A tryptophan sits among hydrophobic and charged side chains at the site examined here on isoprenyl transferase, the target of a 65-residue minibinder.

Target sequence: MAVNKTDGAECTGGTAPRHIAFIMDGNGRWAKKRGMPREYGHVQGAKVFRRIVEYCGDIGIEIVTVYALSTENYAKRPKSEINAILNLFEEYLGDAERDAPSRDLRVCFIGDRSIFSPDIAERMSALERMTQNRGKRLNVAINYGGRAELVAAVNKLIAAGKKSVTEADLETALYTAGCPDPDIIVRTGAEMRMSNFLLWQSAYSELYFIDTLWPDFSEREVDKIIADYKGRKRRYGAAE

Starting binder sequence: MIRRVSRRRKQRALRLLRRLIVSGAASYLEAFDDFDELLEALQTAEGPEEVKELFEERARRRRAS

All structures and effects were predicted by a model and remain unverified by experiment. Each step made replacements in the reference, meaning the best binder up to that point, and was judged against it.

## Step 1: R7Y, D33G

When R7Y and D33G were introduced into the starting binder, predicted binding declined. Position 7 lay in helix 1 and position 33 in a loop, but neither binder could be placed reliably on the target, so contacts offered no explanation.

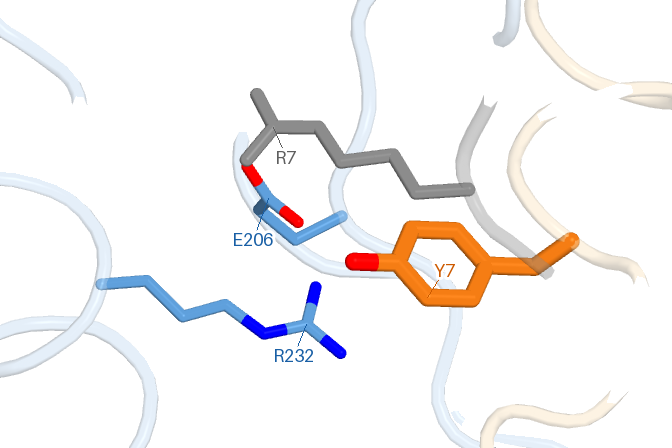
R7Y near target E206 and R232, with the old binder overlaid on the new pose (old side chain gray, new orange, target blue). These views use one predicted model apiece and draw its polar contacts as dashes; the discussion ignores those that don't recur across predictions.

## Step 2: R3H, Q11V

The R3H and Q11V variant was expected to bind more weakly than the reference. Helix 1 gave up a positive charge and an amide, and the binder's position remained uncertain.

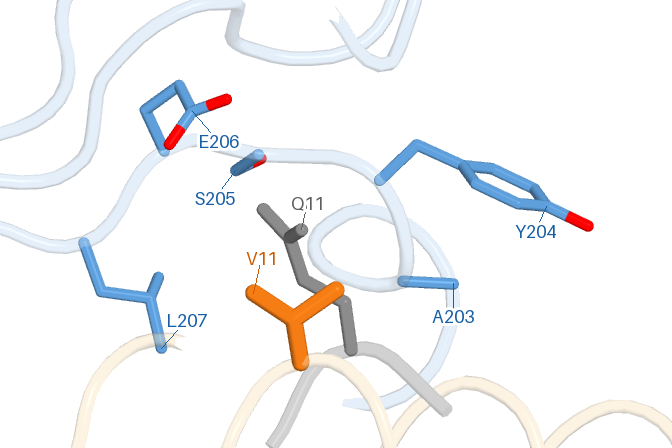
Q11V beside target residues A203 to L207.

## Step 3: R7E, D36E

For this binder, R7E with D36E hindered modelled binding. The pair reversed a charge in helix 1 and lengthened an acidic side chain in helix 3, without yielding a defined interface.

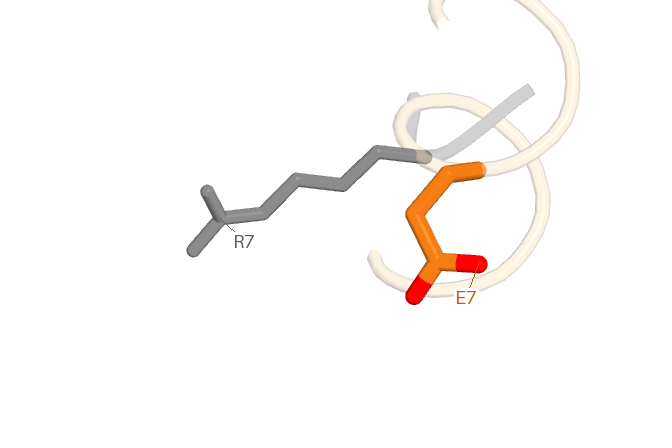
R7E, with the old binder overlaid on the new pose.

## Step 4: M1W, L14T

With M1W and L14T in place, computed binding fell. The N-terminus gained an aromatic ring and helix 1 became more polar, but there were no dependable contacts to interpret.

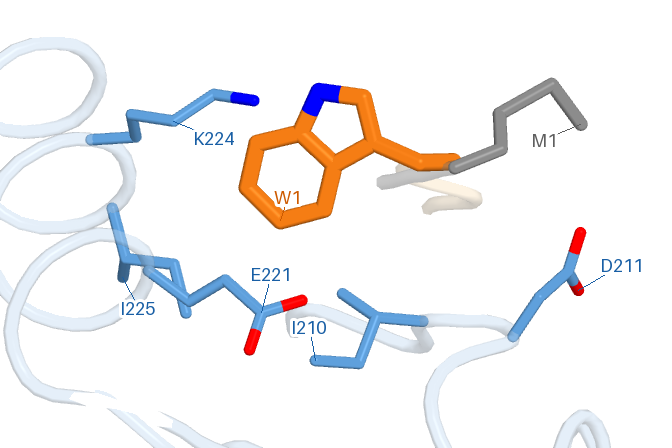
M1W near target I210, D211 and I225.

## Step 5: Q11R, L17K, R18N

The variant carrying Q11R, L17K and R18N was predicted to bind less tightly. Charge was redistributed along helix 1, and the binding mode stayed unresolved.

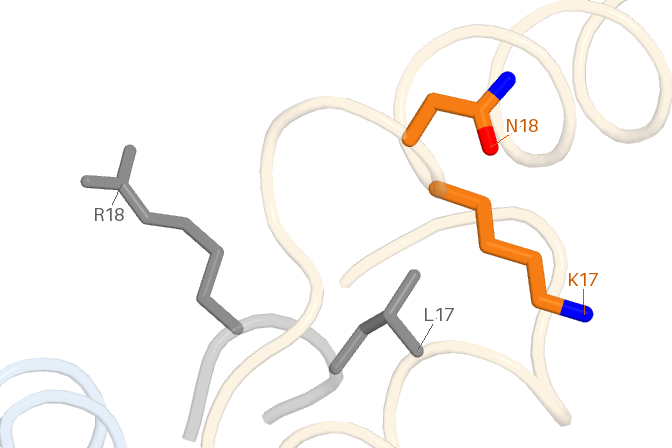
R18N and L17K, with the old binder overlaid on the new pose.

## Step 6: R18K, D33E

R18K with D33E hurt predicted binding. Both preserved charge, in helix 1 and the loop respectively, and no trustworthy complex emerged to explain the decline. The starting binder remained the reference.

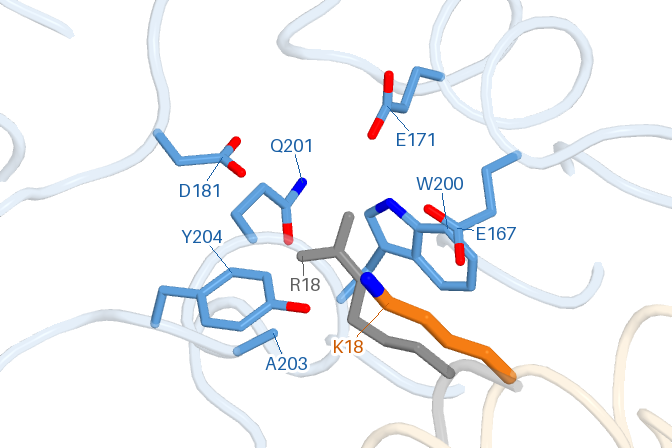
R18K near target E167, E171, D181 and W200.

## Step 7: V5L, F35P

When V5L and F35P were introduced, predicted binding improved greatly. A well-defined complex appeared, in which binder P35, in helix 3, rested against target R147 and N196, while L5, in helix 1, made no consistent contact. Proline restricts the backbone and may have set helix 3 in a shape suited to the site, although neither replacement was tested alone. Both were carried forward.

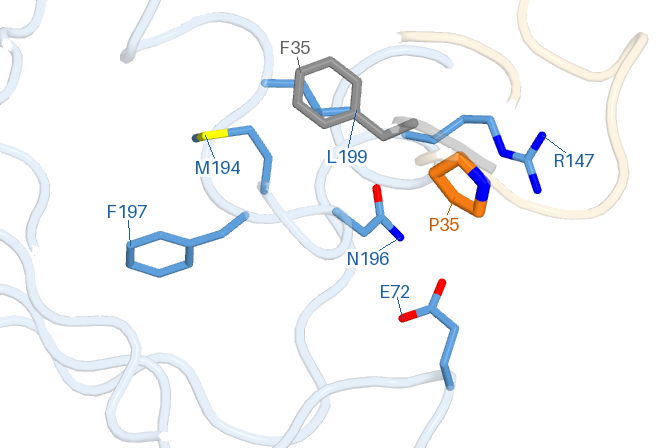
F35P among target R147, M194, N196 and L199.

## Step 8: R18S, D33E

The R18S and D33E variant was expected to bind far more weakly than the new reference. Binder R18 had formed salt bridges with target E167, E171 and D181, hydrogen-bonded to the W200 backbone, and lain against W200, A203 and Y204. Binder D33 had bonded to target R147 through its own backbone, which glutamate could also do. The complex became undefined, plausibly because a short, neutral serine could not engage the acidic cluster.

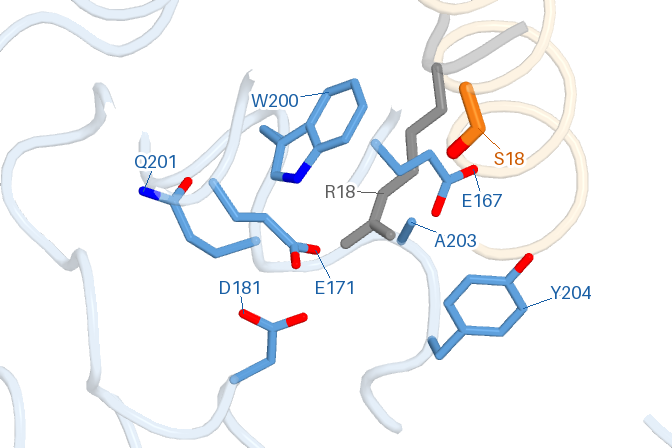
R18S overlaid on the earlier pose, near target E167, E171, D181 and W200.

## Step 9: V51A, R62K

V51A with R62K helped modelled binding, and the variant became the reference. Neither helix 4 position engaged the target consistently before or after. Elsewhere, binder K10 gained contact with target M192, and binder L14 with target M194, suggesting an indirect adjustment of helix 1.

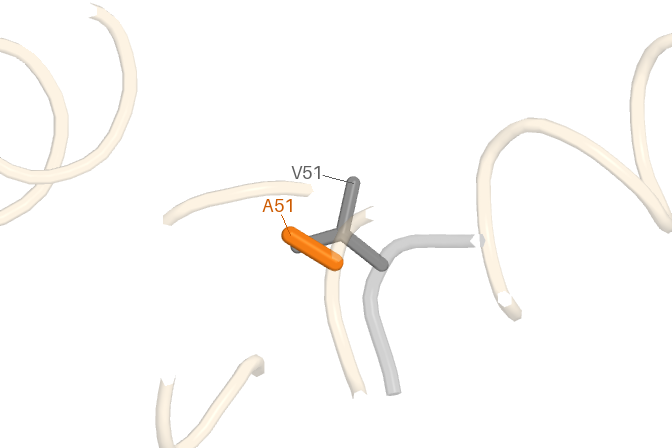
V51A, with no target residue near enough to draw.

## Step 10: I21V, D33E, E46A

On introduction of I21V, D33E and E46A, computed binding dropped sharply. Binder I21, in helix 1, had leaned on target W200, the D33 backbone had bonded to target R147, and loop residue E46 had no regular target partner. The variant could no longer be placed reliably. Valine may have covered the tryptophan too poorly, but its effect was not isolated.

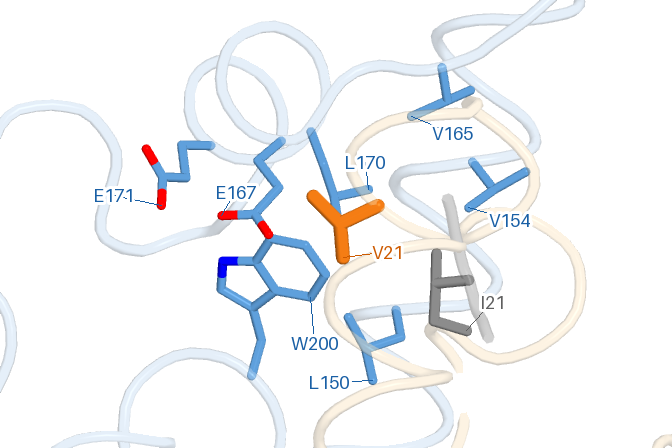
I21V overlaid on the earlier pose, near target L150, L170 and W200.

## Step 11: R7M, I21M

The R7M and I21M variant was predicted to bind more weakly. Binder M7 still met target L207 and F209 and removed a like charge near R232, but lost arginine's hydrogen bond to the L207 backbone. Binder M21 reached target L150 as well as W200, and binder V22 met target T166. The contacts gained in step 9 disappeared, however, and the losses apparently outweighed the gains.

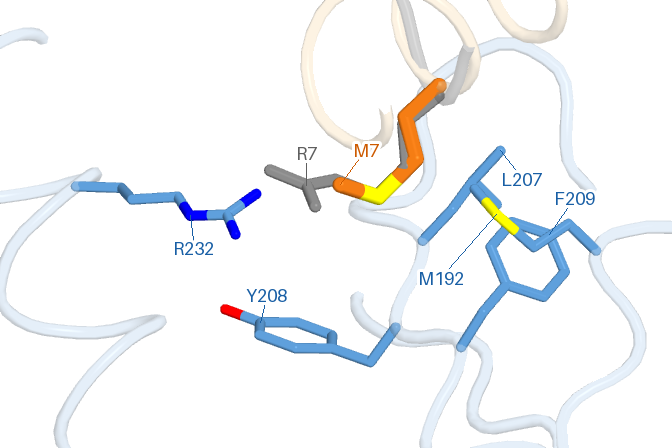
R7M beside target L207, F209 and R232.

## Step 12: L14A, L39K

L14A with L39K severely hindered predicted binding. Binder L14 had nestled among target M194, L199, S202 and A203, while binder L39 had covered M194 and L199 from helix 3. No reliable complex remained. Shrinking one leucine and putting a charge in place of the other probably left this hydrophobic patch poorly matched.

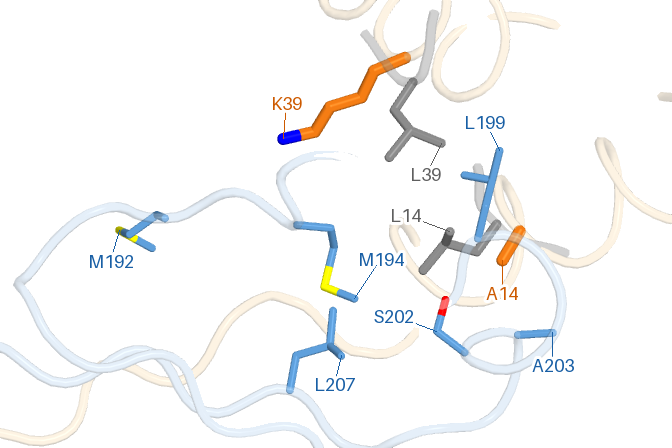
L14A and L39K near target M194, L199, S202 and A203.

## Step 13: R15V, R18N

When R15V and R18N entered the reference, modelled binding declined steeply. Binder R15, in helix 1, had hydrogen-bonded to the target A203 backbone and lain along A203 and Y204, while R18 had held the acidic cluster. Valine's side chain cannot donate that bond and asparagine cannot form salt bridges, which may explain why the interface became indeterminate.

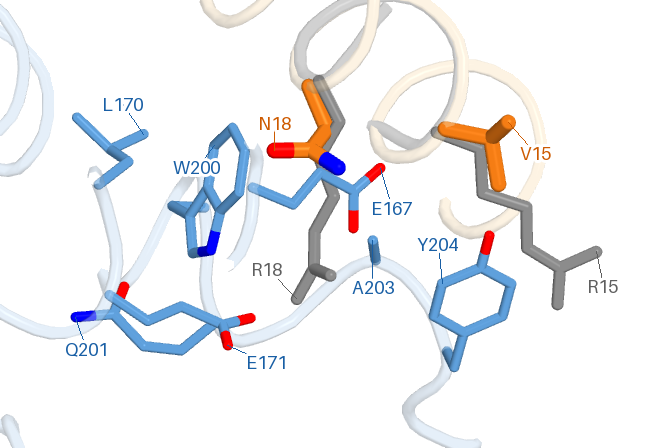
R18N and R15V overlaid on the earlier pose, near target E167, E171, A203 and Y204.

## Step 14: K10L, D33E, L38M

The K10L, D33E and L38M variant was expected to bind more tightly, and it became the reference. In helix 1, K10 had touched target M192 and F209 and bonded to the M192 backbone. L10 instead settled against M194, L207 and F209, a nonpolar surface that plausibly suited leucine better. In helix 3, L38 had grazed target R147, whereas M38 grazed L199. Binder I21 gained target L150, and binder L39 lost target L199.

Binder E33 kept the backbone bond to target R147. Its tolerance here suggested that the accompanying replacements drove the declines in steps 6, 8 and 10.

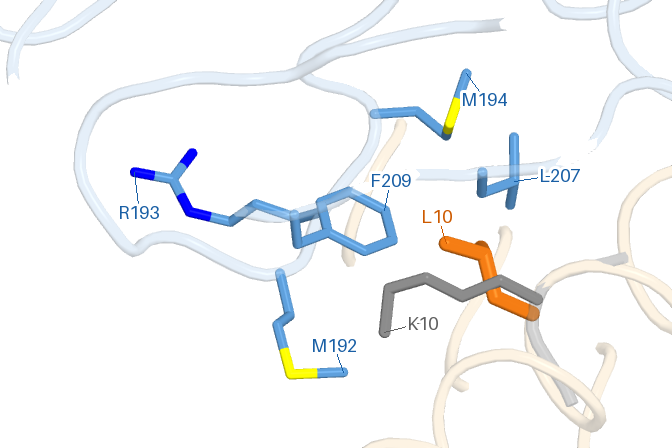
K10L among target M192, M194, L207 and F209.

## Step 15: E40R, T44E, F55M

Together, E40R, T44E and F55M were roughly neutral for predicted binding and were not retained. These positions in helices 3 and 4 had no persistent target contact before or after. Binder I21 and E30 lost touch with target L150 and V151 respectively, at no evident net cost.

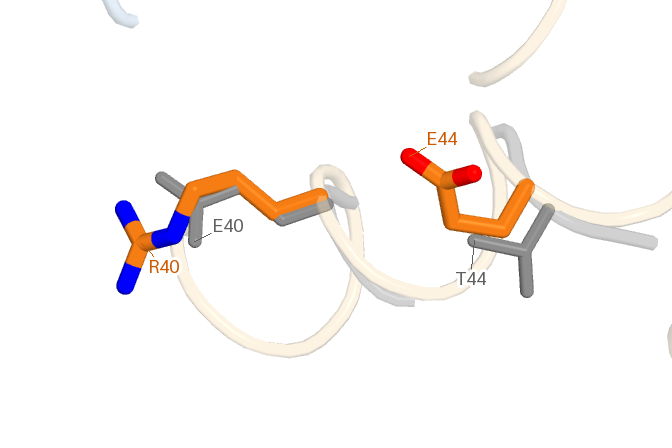
E40R and T44E, with no target residue near enough to draw.

## The final design and the target's preferences

The best design came from step 14 and carried V5L, K10L, D33E, F35P, L38M, V51A and R62K. It was predicted to bind far better than the starting binder, through a well-defined interface.

Final binder sequence: MIRRLSRRRLQRALRLLRRLIVSGAASYLEAFEDPDEMLEALQTAEGPEEAKELFEERARRKRAS

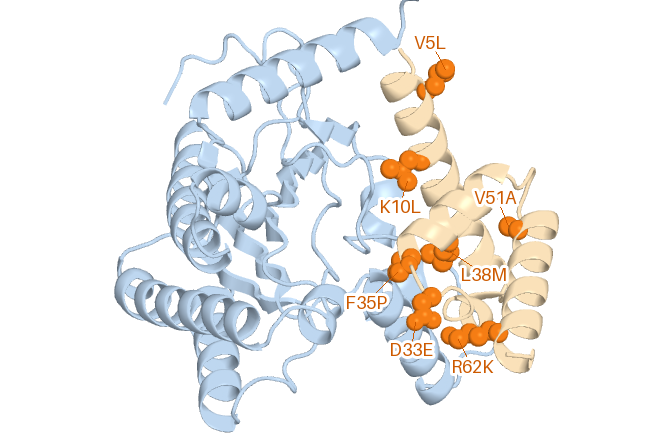
The final complex, with the target pale blue, the binder pale orange and replaced side chains as orange spheres.

The predictions favored a helix 1 that paired hydrophobic residues with arginines. Binder L10 and L14 covered the target patch of M194, L199, L207 and F209, and binder I21 met target L150 and W200. Binder R18 bridged to target E167, E171 and D181, while binder R15 bonded to the target backbone. Beyond this helix, the binder backbone at positions 29, 32 and 33 held target R147, with P35 alongside. Binder D36 paired with target R193, and binder L39 covered target M194.

The predictions disfavored combinations that removed arginine from binder positions 7, 15 or 18, shrank L14 or I21, or put a charge at 39. Because replacements always came in groups, these preferences for individual positions remained inferences.